# Shaping a minibinder against CzrA

The target is the HTH-type transcriptional repressor CzrA, from the PVC group.

Target sequence: MDLVRIYECLCDRTRLRILALLGGGPLCVCEIQEVLGEPQVKVSKHLAYLKSRGLVQARREGNWMHYGLPARPTPELRANLACLQDCVSEDPVFKRDARKLAAVRGCACAPAVRSGAKRSHR

Starting binder: GPLAEEFKKIMKNKEDKPIKKKMLVKYMIKKIKENGDEELFKEYVEILRAVLPEEEFKKAVKRLKKLL

A model of the two together, with the target as the first chain:
Amino acid sequence: MDLVRIYECLCDRTRLRILALLGGGPLCVCEIQEVLGEPQVKVSKHLAYLKSRGLVQARREGNWMHYGLPARPTPELRANLACLQDCVSEDPVFKRDARKLAAVRGCACAPAVRSGAKRSHR
Amino acid sequence: GPLAEEFKKIMKNKEDKPIKKKMLVKYMIKKIKENGDEELFKEYVEILRAVLPEEEFKKAVKRLKKLL
């Protein structure tokens, strides 16, 4: 994957936030939408764009589509994804996204349901 | 060169431009440290010249050159 393609994909605020969120593992569209506070159509359009360019992979898990970073990224992609995490680690928007993701995952989406856990807080 | 022109187009008029510039410089530093040579350095200088203001460009090039 060449550097130009990678940076074309990074030239959108929503796509930067999506890629940063996926650094912690695969997510379903509903989790991404909930964290970003963006319309589902917009989130799905960005995910399709990233998938067509090789920056994310889609996988069906039961009735849910999950998106994740490639299992075997090219060296160029791997390095730039690592740089993204480093560059946004102290950014207030990306930190809030990470905290909100932790809250969303605590309420369980389809992947968390696989563990058989029920909500234990209230 | 043509790669520099592509990056100039990519970096124009985008929000979060400081984040993307920072990422690019950080990536280039990493690559030069890993297996950088004079040819790669020259290619990176061409890209940085196209996308960074003069002061940031000089600073970034100085950092990369120290790693050769």

All effects on binding described here, like the structures behind them, are computed predictions rather than laboratory measurements.

## The contact faces of helices 1 and 2

What does Lys20→Arg + Met23→Lys do to the starting binder? The mutant is far inferior by the score and has no reliably predicted binding position. In the parent sequence, these helix 2 residues both meet the target: Lys20 at its Cys11, and Met23 among its Leu10, Leu84 and Cys87. Putting a charge into that greasy patch is the likely problem, though the mutations are not tested separately.

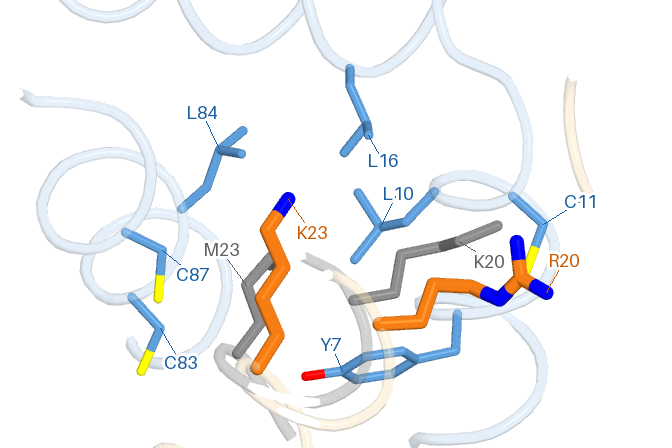
Lys20→Arg + Met23→Lys is overlaid on the parent's pose, with old side chains gray, new ones orange and target residues, including Leu10, Cys11, Leu84 and Cys87, blue. Only one of the repeated predictions is pictured each time, with dashes for its possible hydrogen bonds; some don't hold up in repeat predictions, and the text doesn't count them.

How does Lys26→Arg fare? It is about level by the score, so the parent sequence stays. Arginine keeps lysine's contacts with the target's Cys83 and Asp86 and also reaches Cys87, without evident benefit.

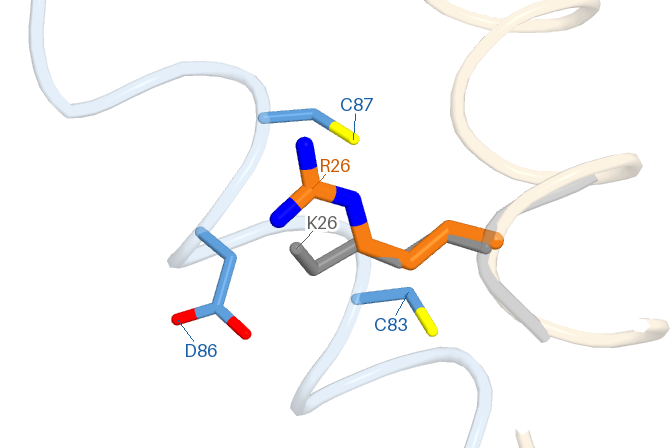
Lys26→Arg is shown beside target Cys83, Asp86 and Cys87.

What about Glu6→Lys + Ile19→Tyr + Tyr27→Phe? By the score, this mutant is far inferior. Position 6 still touches target Val4, and Phe27 keeps target Leu3, Ala79 and Asn80 while adding Glu76. Tyr19, however, leaves target Val88 for Leu16 and a hydrogen bond to Arg13. The binder's Asp16 loses both of those partners, including its salt bridge to Arg13, suggesting that the larger ring displaces it.

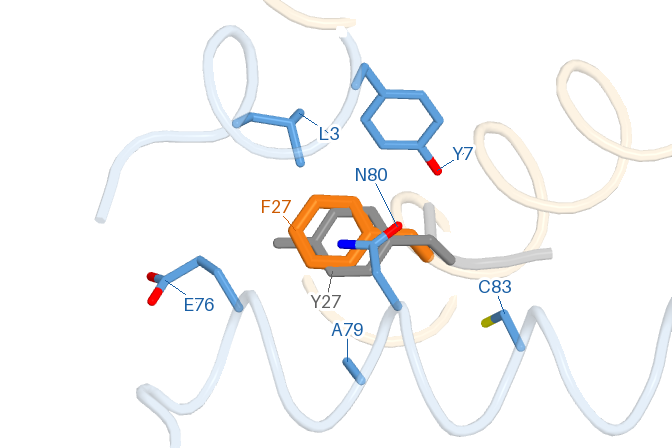
Tyr27→Phe appears with target residues including Leu3, Glu76, Ala79 and Asn80.

What follows from Glu6→Asp + Phe7→Val + Glu15→Gly? The result is far inferior by the score, and its placement is uncertain. In the parent sequence, Phe7 on helix 1 spans target Leu3, Val4 and Tyr7, while Glu6 touches target Val4 and the loop's Glu15 grazes target Arg13. Valine may be too short to replace the ring, and all three replacements are generally poorer helix formers.

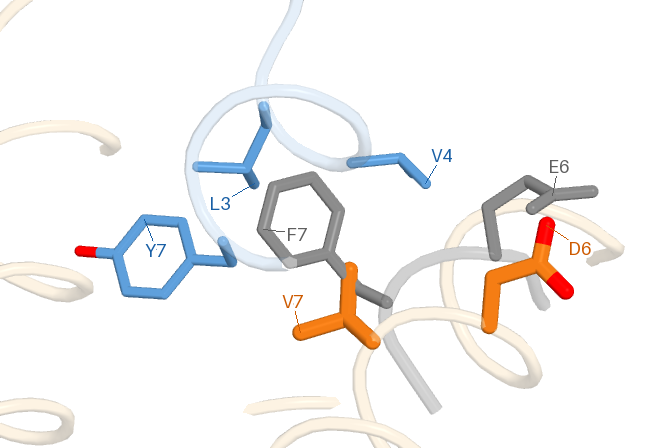
Phe7→Val and Glu6→Asp are drawn with target Leu3, Val4 and Tyr7.

And Phe7→Val + Lys26→Trp? This pair is also far inferior by the score, yielding no dependable complex. The ring at position 7 is again missing, while a bulky aromatic replaces the lysine beside target Cys83 and Asp86. Either change could be responsible.

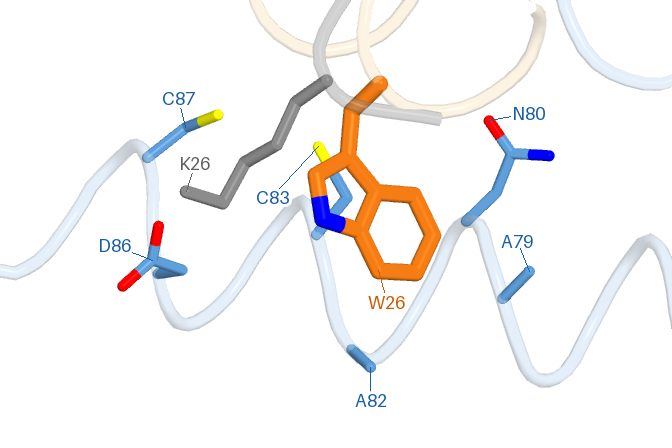
Lys26→Trp is shown with target residues including Cys83, Asp86 and Cys87.

Where does Ile10→Arg + Met23→Ser + Tyr27→Gln land? It is far inferior by the score and cannot be placed with confidence. The original Ile10 nestles among target Val4, Tyr7, Glu8 and Cys11, while the binder's Met23 and Tyr27 cover a surface including target Leu3, Leu10 and Leu84. Three polar replacements probably strip hydrophobic packing from both helices.

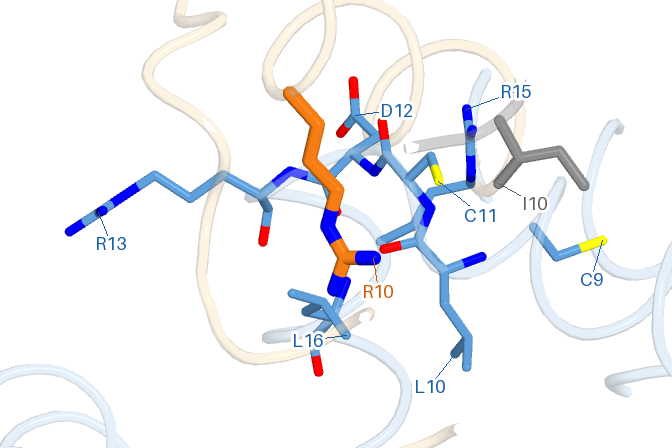
Ile10→Arg is overlaid on the parent's pose, with target residues including Cys11, Asp12 and Arg13.

## The end of helix 1 and the connecting loop

What does Met11→Phe change? The mutant is superior by the score and becomes the parent sequence. Both side chains lie against target Tyr7, but a rigid aromatic ring plausibly fits the tyrosine better than flexible methionine does.

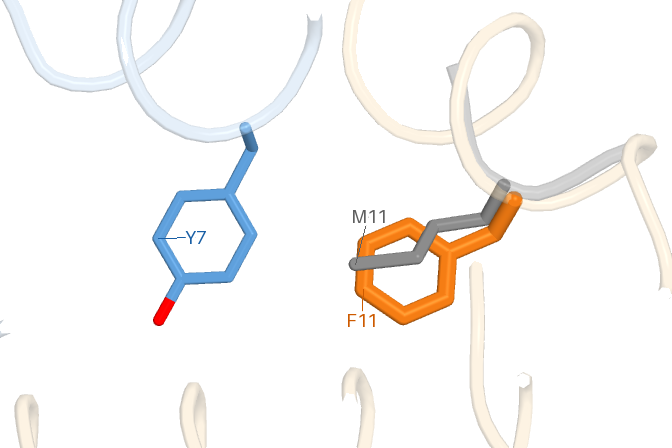
Met11→Phe is shown next to target Tyr7.

How does Phe11→Met + Lys17→Arg compare? It is inferior by the score, so Phe11 stays. The restored methionine only brushes target Tyr7, although the binder's Met23 now reaches that ring. Neither residue at position 17 makes lasting contact with the target, which points to the lost phenylalanine as the cause.

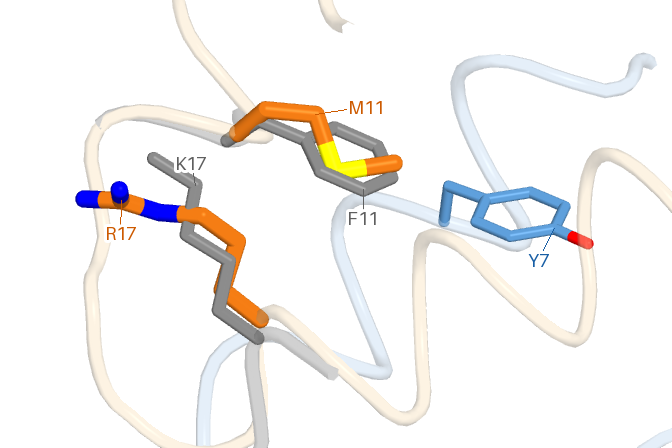
Phe11→Met + Lys17→Arg is drawn with target Tyr7.

What comes of Glu15→Ala + Lys20→Arg + Asp37→Ser? This mutant is superior by the score, and all three mutations carry forward. Glu15 hydrogen-bonds to the backbone of target Arg13 but sits near the similarly charged target Asp12. Alanine simply rests against Asp12, presumably easing repulsion.

Arg20 retains target Leu10 and Cys11, and position 37 has no consistent partner. Elsewhere, the binder's Asn13 gains target Cys11 and its Ile19 loses target Phe94. No single mutation can claim the gain, but tolerance of Arg20 here casts further suspicion on Lys23 in the first mutant.

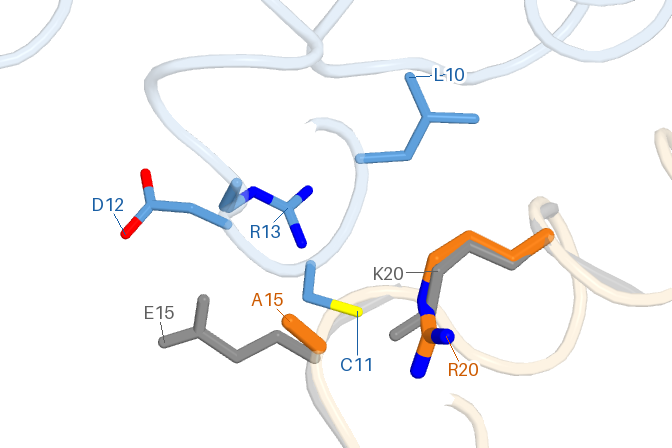
Lys20→Arg and Glu15→Ala appear with target Leu10, Cys11, Asp12 and Arg13.

## Around the target's Tyr7 and Cys87

What happens with Ala15→Gly + Leu24→Ile + Lys26→Tyr? By the score, it is far inferior. Gly15 only skims target Cys11 and Asp12, Tyr26 lets go of target Cys83, and the binder's Asn13 loses a hydrogen bond to the target's Cys11 backbone. Ile24 preserves both the packing and the backbone hydrogen bond with target Tyr7. A looser loop or the loss of positive charge near target Asp86 may contribute.

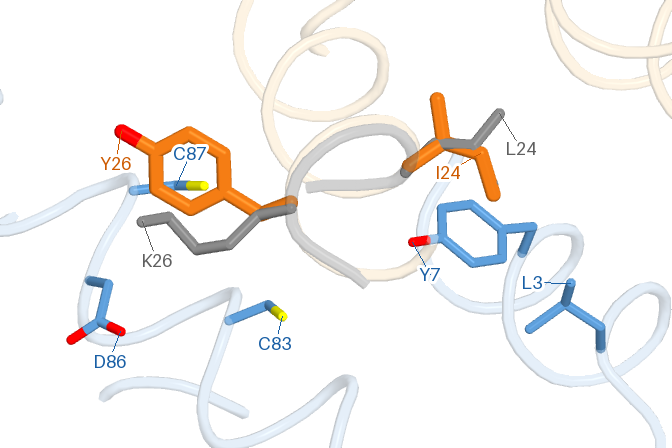
Lys26→Tyr and Leu24→Ile are shown with target Leu3, Tyr7, Cys83, Asp86 and Cys87.

How about Glu6→Lys + Phe11→Tyr? The pair is far inferior by the score. Position 6 still meets target Val4, position 11 still meets target Tyr7, and the binder's Ile19 regains target Phe94. These contacts do not explain the drop.

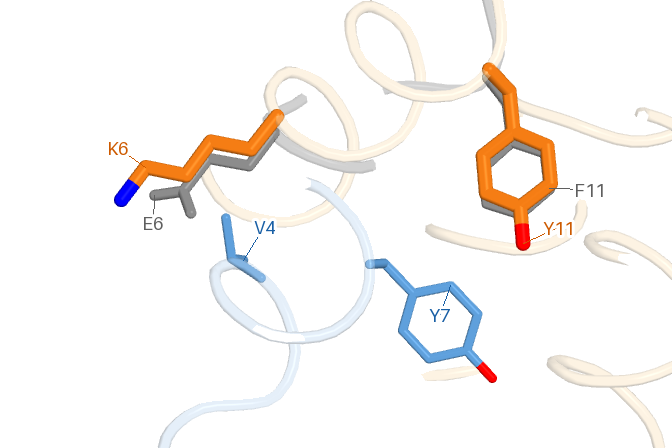
Glu6→Lys + Phe11→Tyr is drawn beside target Val4 and Tyr7.

What is the effect of Ala15→Lys + Leu24→Gly? The mutant is far inferior by the score, with no trustworthy docked arrangement. Lysine might seem suited to the neighboring target Asp12, but glycine removes the side chain lying against target Tyr7 and may also destabilize helix 2.

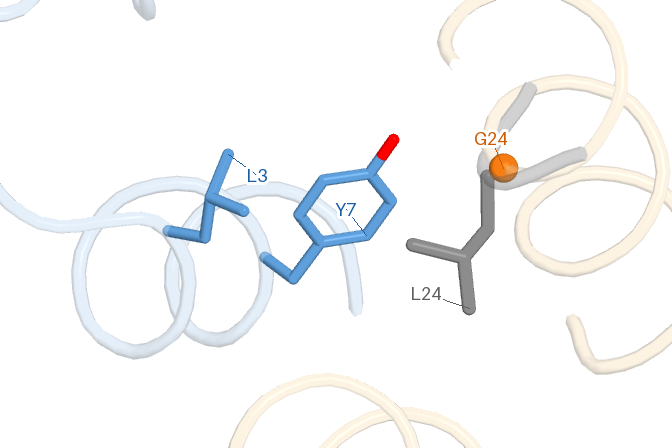
Leu24→Gly is shown near target Leu3 and Tyr7.

How does Glu6→Phe do alone? It proves far inferior by the score. The ring extends beyond target Val4 to Tyr7 and Glu8, but the binder's Phe7 and Ile10 both lose target Val4, and Ile10 also loses target Glu8. The newcomer appears to crowd out its neighbors.

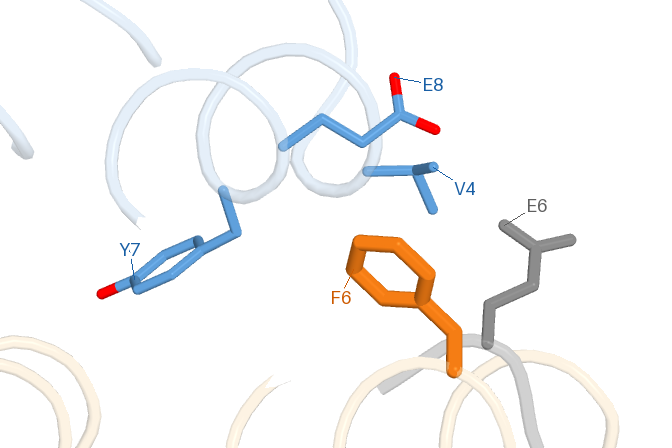
Glu6→Phe appears with target Val4, Tyr7 and Glu8.

Where does Lys22→Arg + Leu24→Tyr lead? To a mutant that is far inferior by the score. Arg22 adds a hydrogen bond to the backbone of target Cys87, and Tyr24 adds target Leu3 while keeping Tyr7. Yet the binder's Phe11 loses its contact with Tyr7, suggesting that the rings at positions 11 and 24 compete for space.

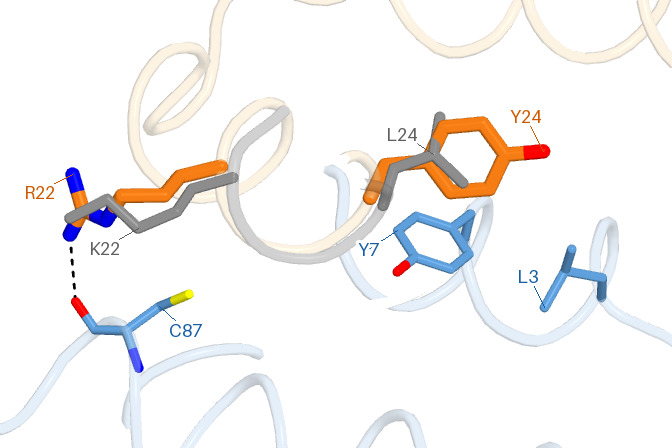
Lys22→Arg + Leu24→Tyr is drawn with target Leu3, Tyr7 and Cys87.

What does Pro18→Glu + Lys26→Arg bring? It is superior by the score and becomes the parent sequence. The contacts offer little explanation: position 18 has no stable target partner before or after, and Arg26 keeps target Cys83 and Asp86 but drops Cys87. Since Lys26→Arg alone is neutral in the starting binder, replacing proline may help helix 2, though that mutation is never isolated.

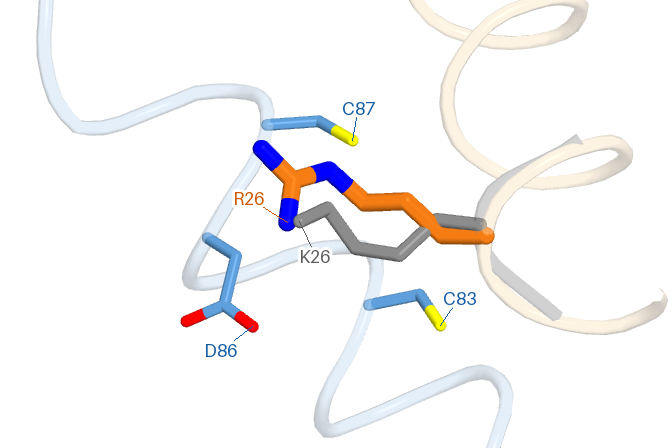
Lys26→Arg is shown alongside target Cys83, Asp86 and Cys87.

And what of Phe7→Val + Leu24→Glu? By the score, it is far inferior, and no convincing complex emerges. Both original side chains lean on target Tyr7, with Phe7 also covering target Leu3 and Val4. Shrinking one and charging the other probably undoes that hydrophobic cluster.

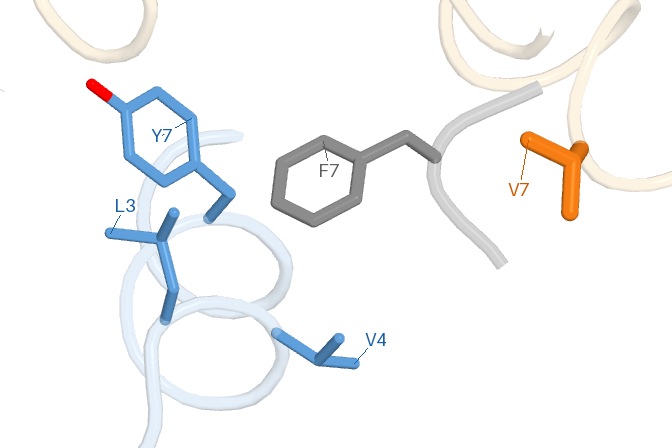
Phe7→Val is overlaid on the parent's pose beside target Leu3, Val4 and Tyr7.

## The whole interface

The best design combines Met11→Phe + Glu15→Ala + Pro18→Glu + Lys20→Arg + Lys26→Arg + Asp37→Ser. It is far superior to the starting binder by the score, and its interface is confidently predicted.

Final binder: GPLAEEFKKIFKNKADKEIRKKMLVRYMIKKIKENGSEELFKEYVEILRAVLPEEEFKKAVKRLKKLL

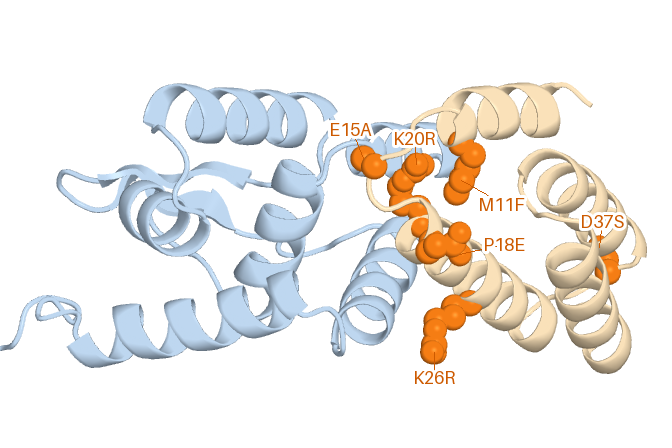
The final complex shows the target in pale blue and the binder in pale orange, with side chains that differ from the start as orange spheres.

The predictions favor a hydrophobic collar around the target's Tyr7, built from the binder's Phe7, Ile10, Phe11 and Leu24, with Phe11 the only gain isolated by a single mutation. Beside it, they favor keeping Met23 against target Leu10, Leu84 and Cys87, Ile19 against target Val88, and Tyr27 against target Leu3, Ala79 and Asn80. At the edges, the preferred binder has acidic Asp16 paired with target Arg13, small neutral Ala15 near target Asp12, and long basic side chains at positions 20 and 26.

The predictions disfavor mutants that shrink Phe7, make the hydrophobic core polar, put glycine at 15 or 24, or replace Glu6, although most of that evidence comes from combined mutations. They also argue against extra rings at positions 6, 19 and 24, where new contacts come with the loss of those a neighboring residue already makes.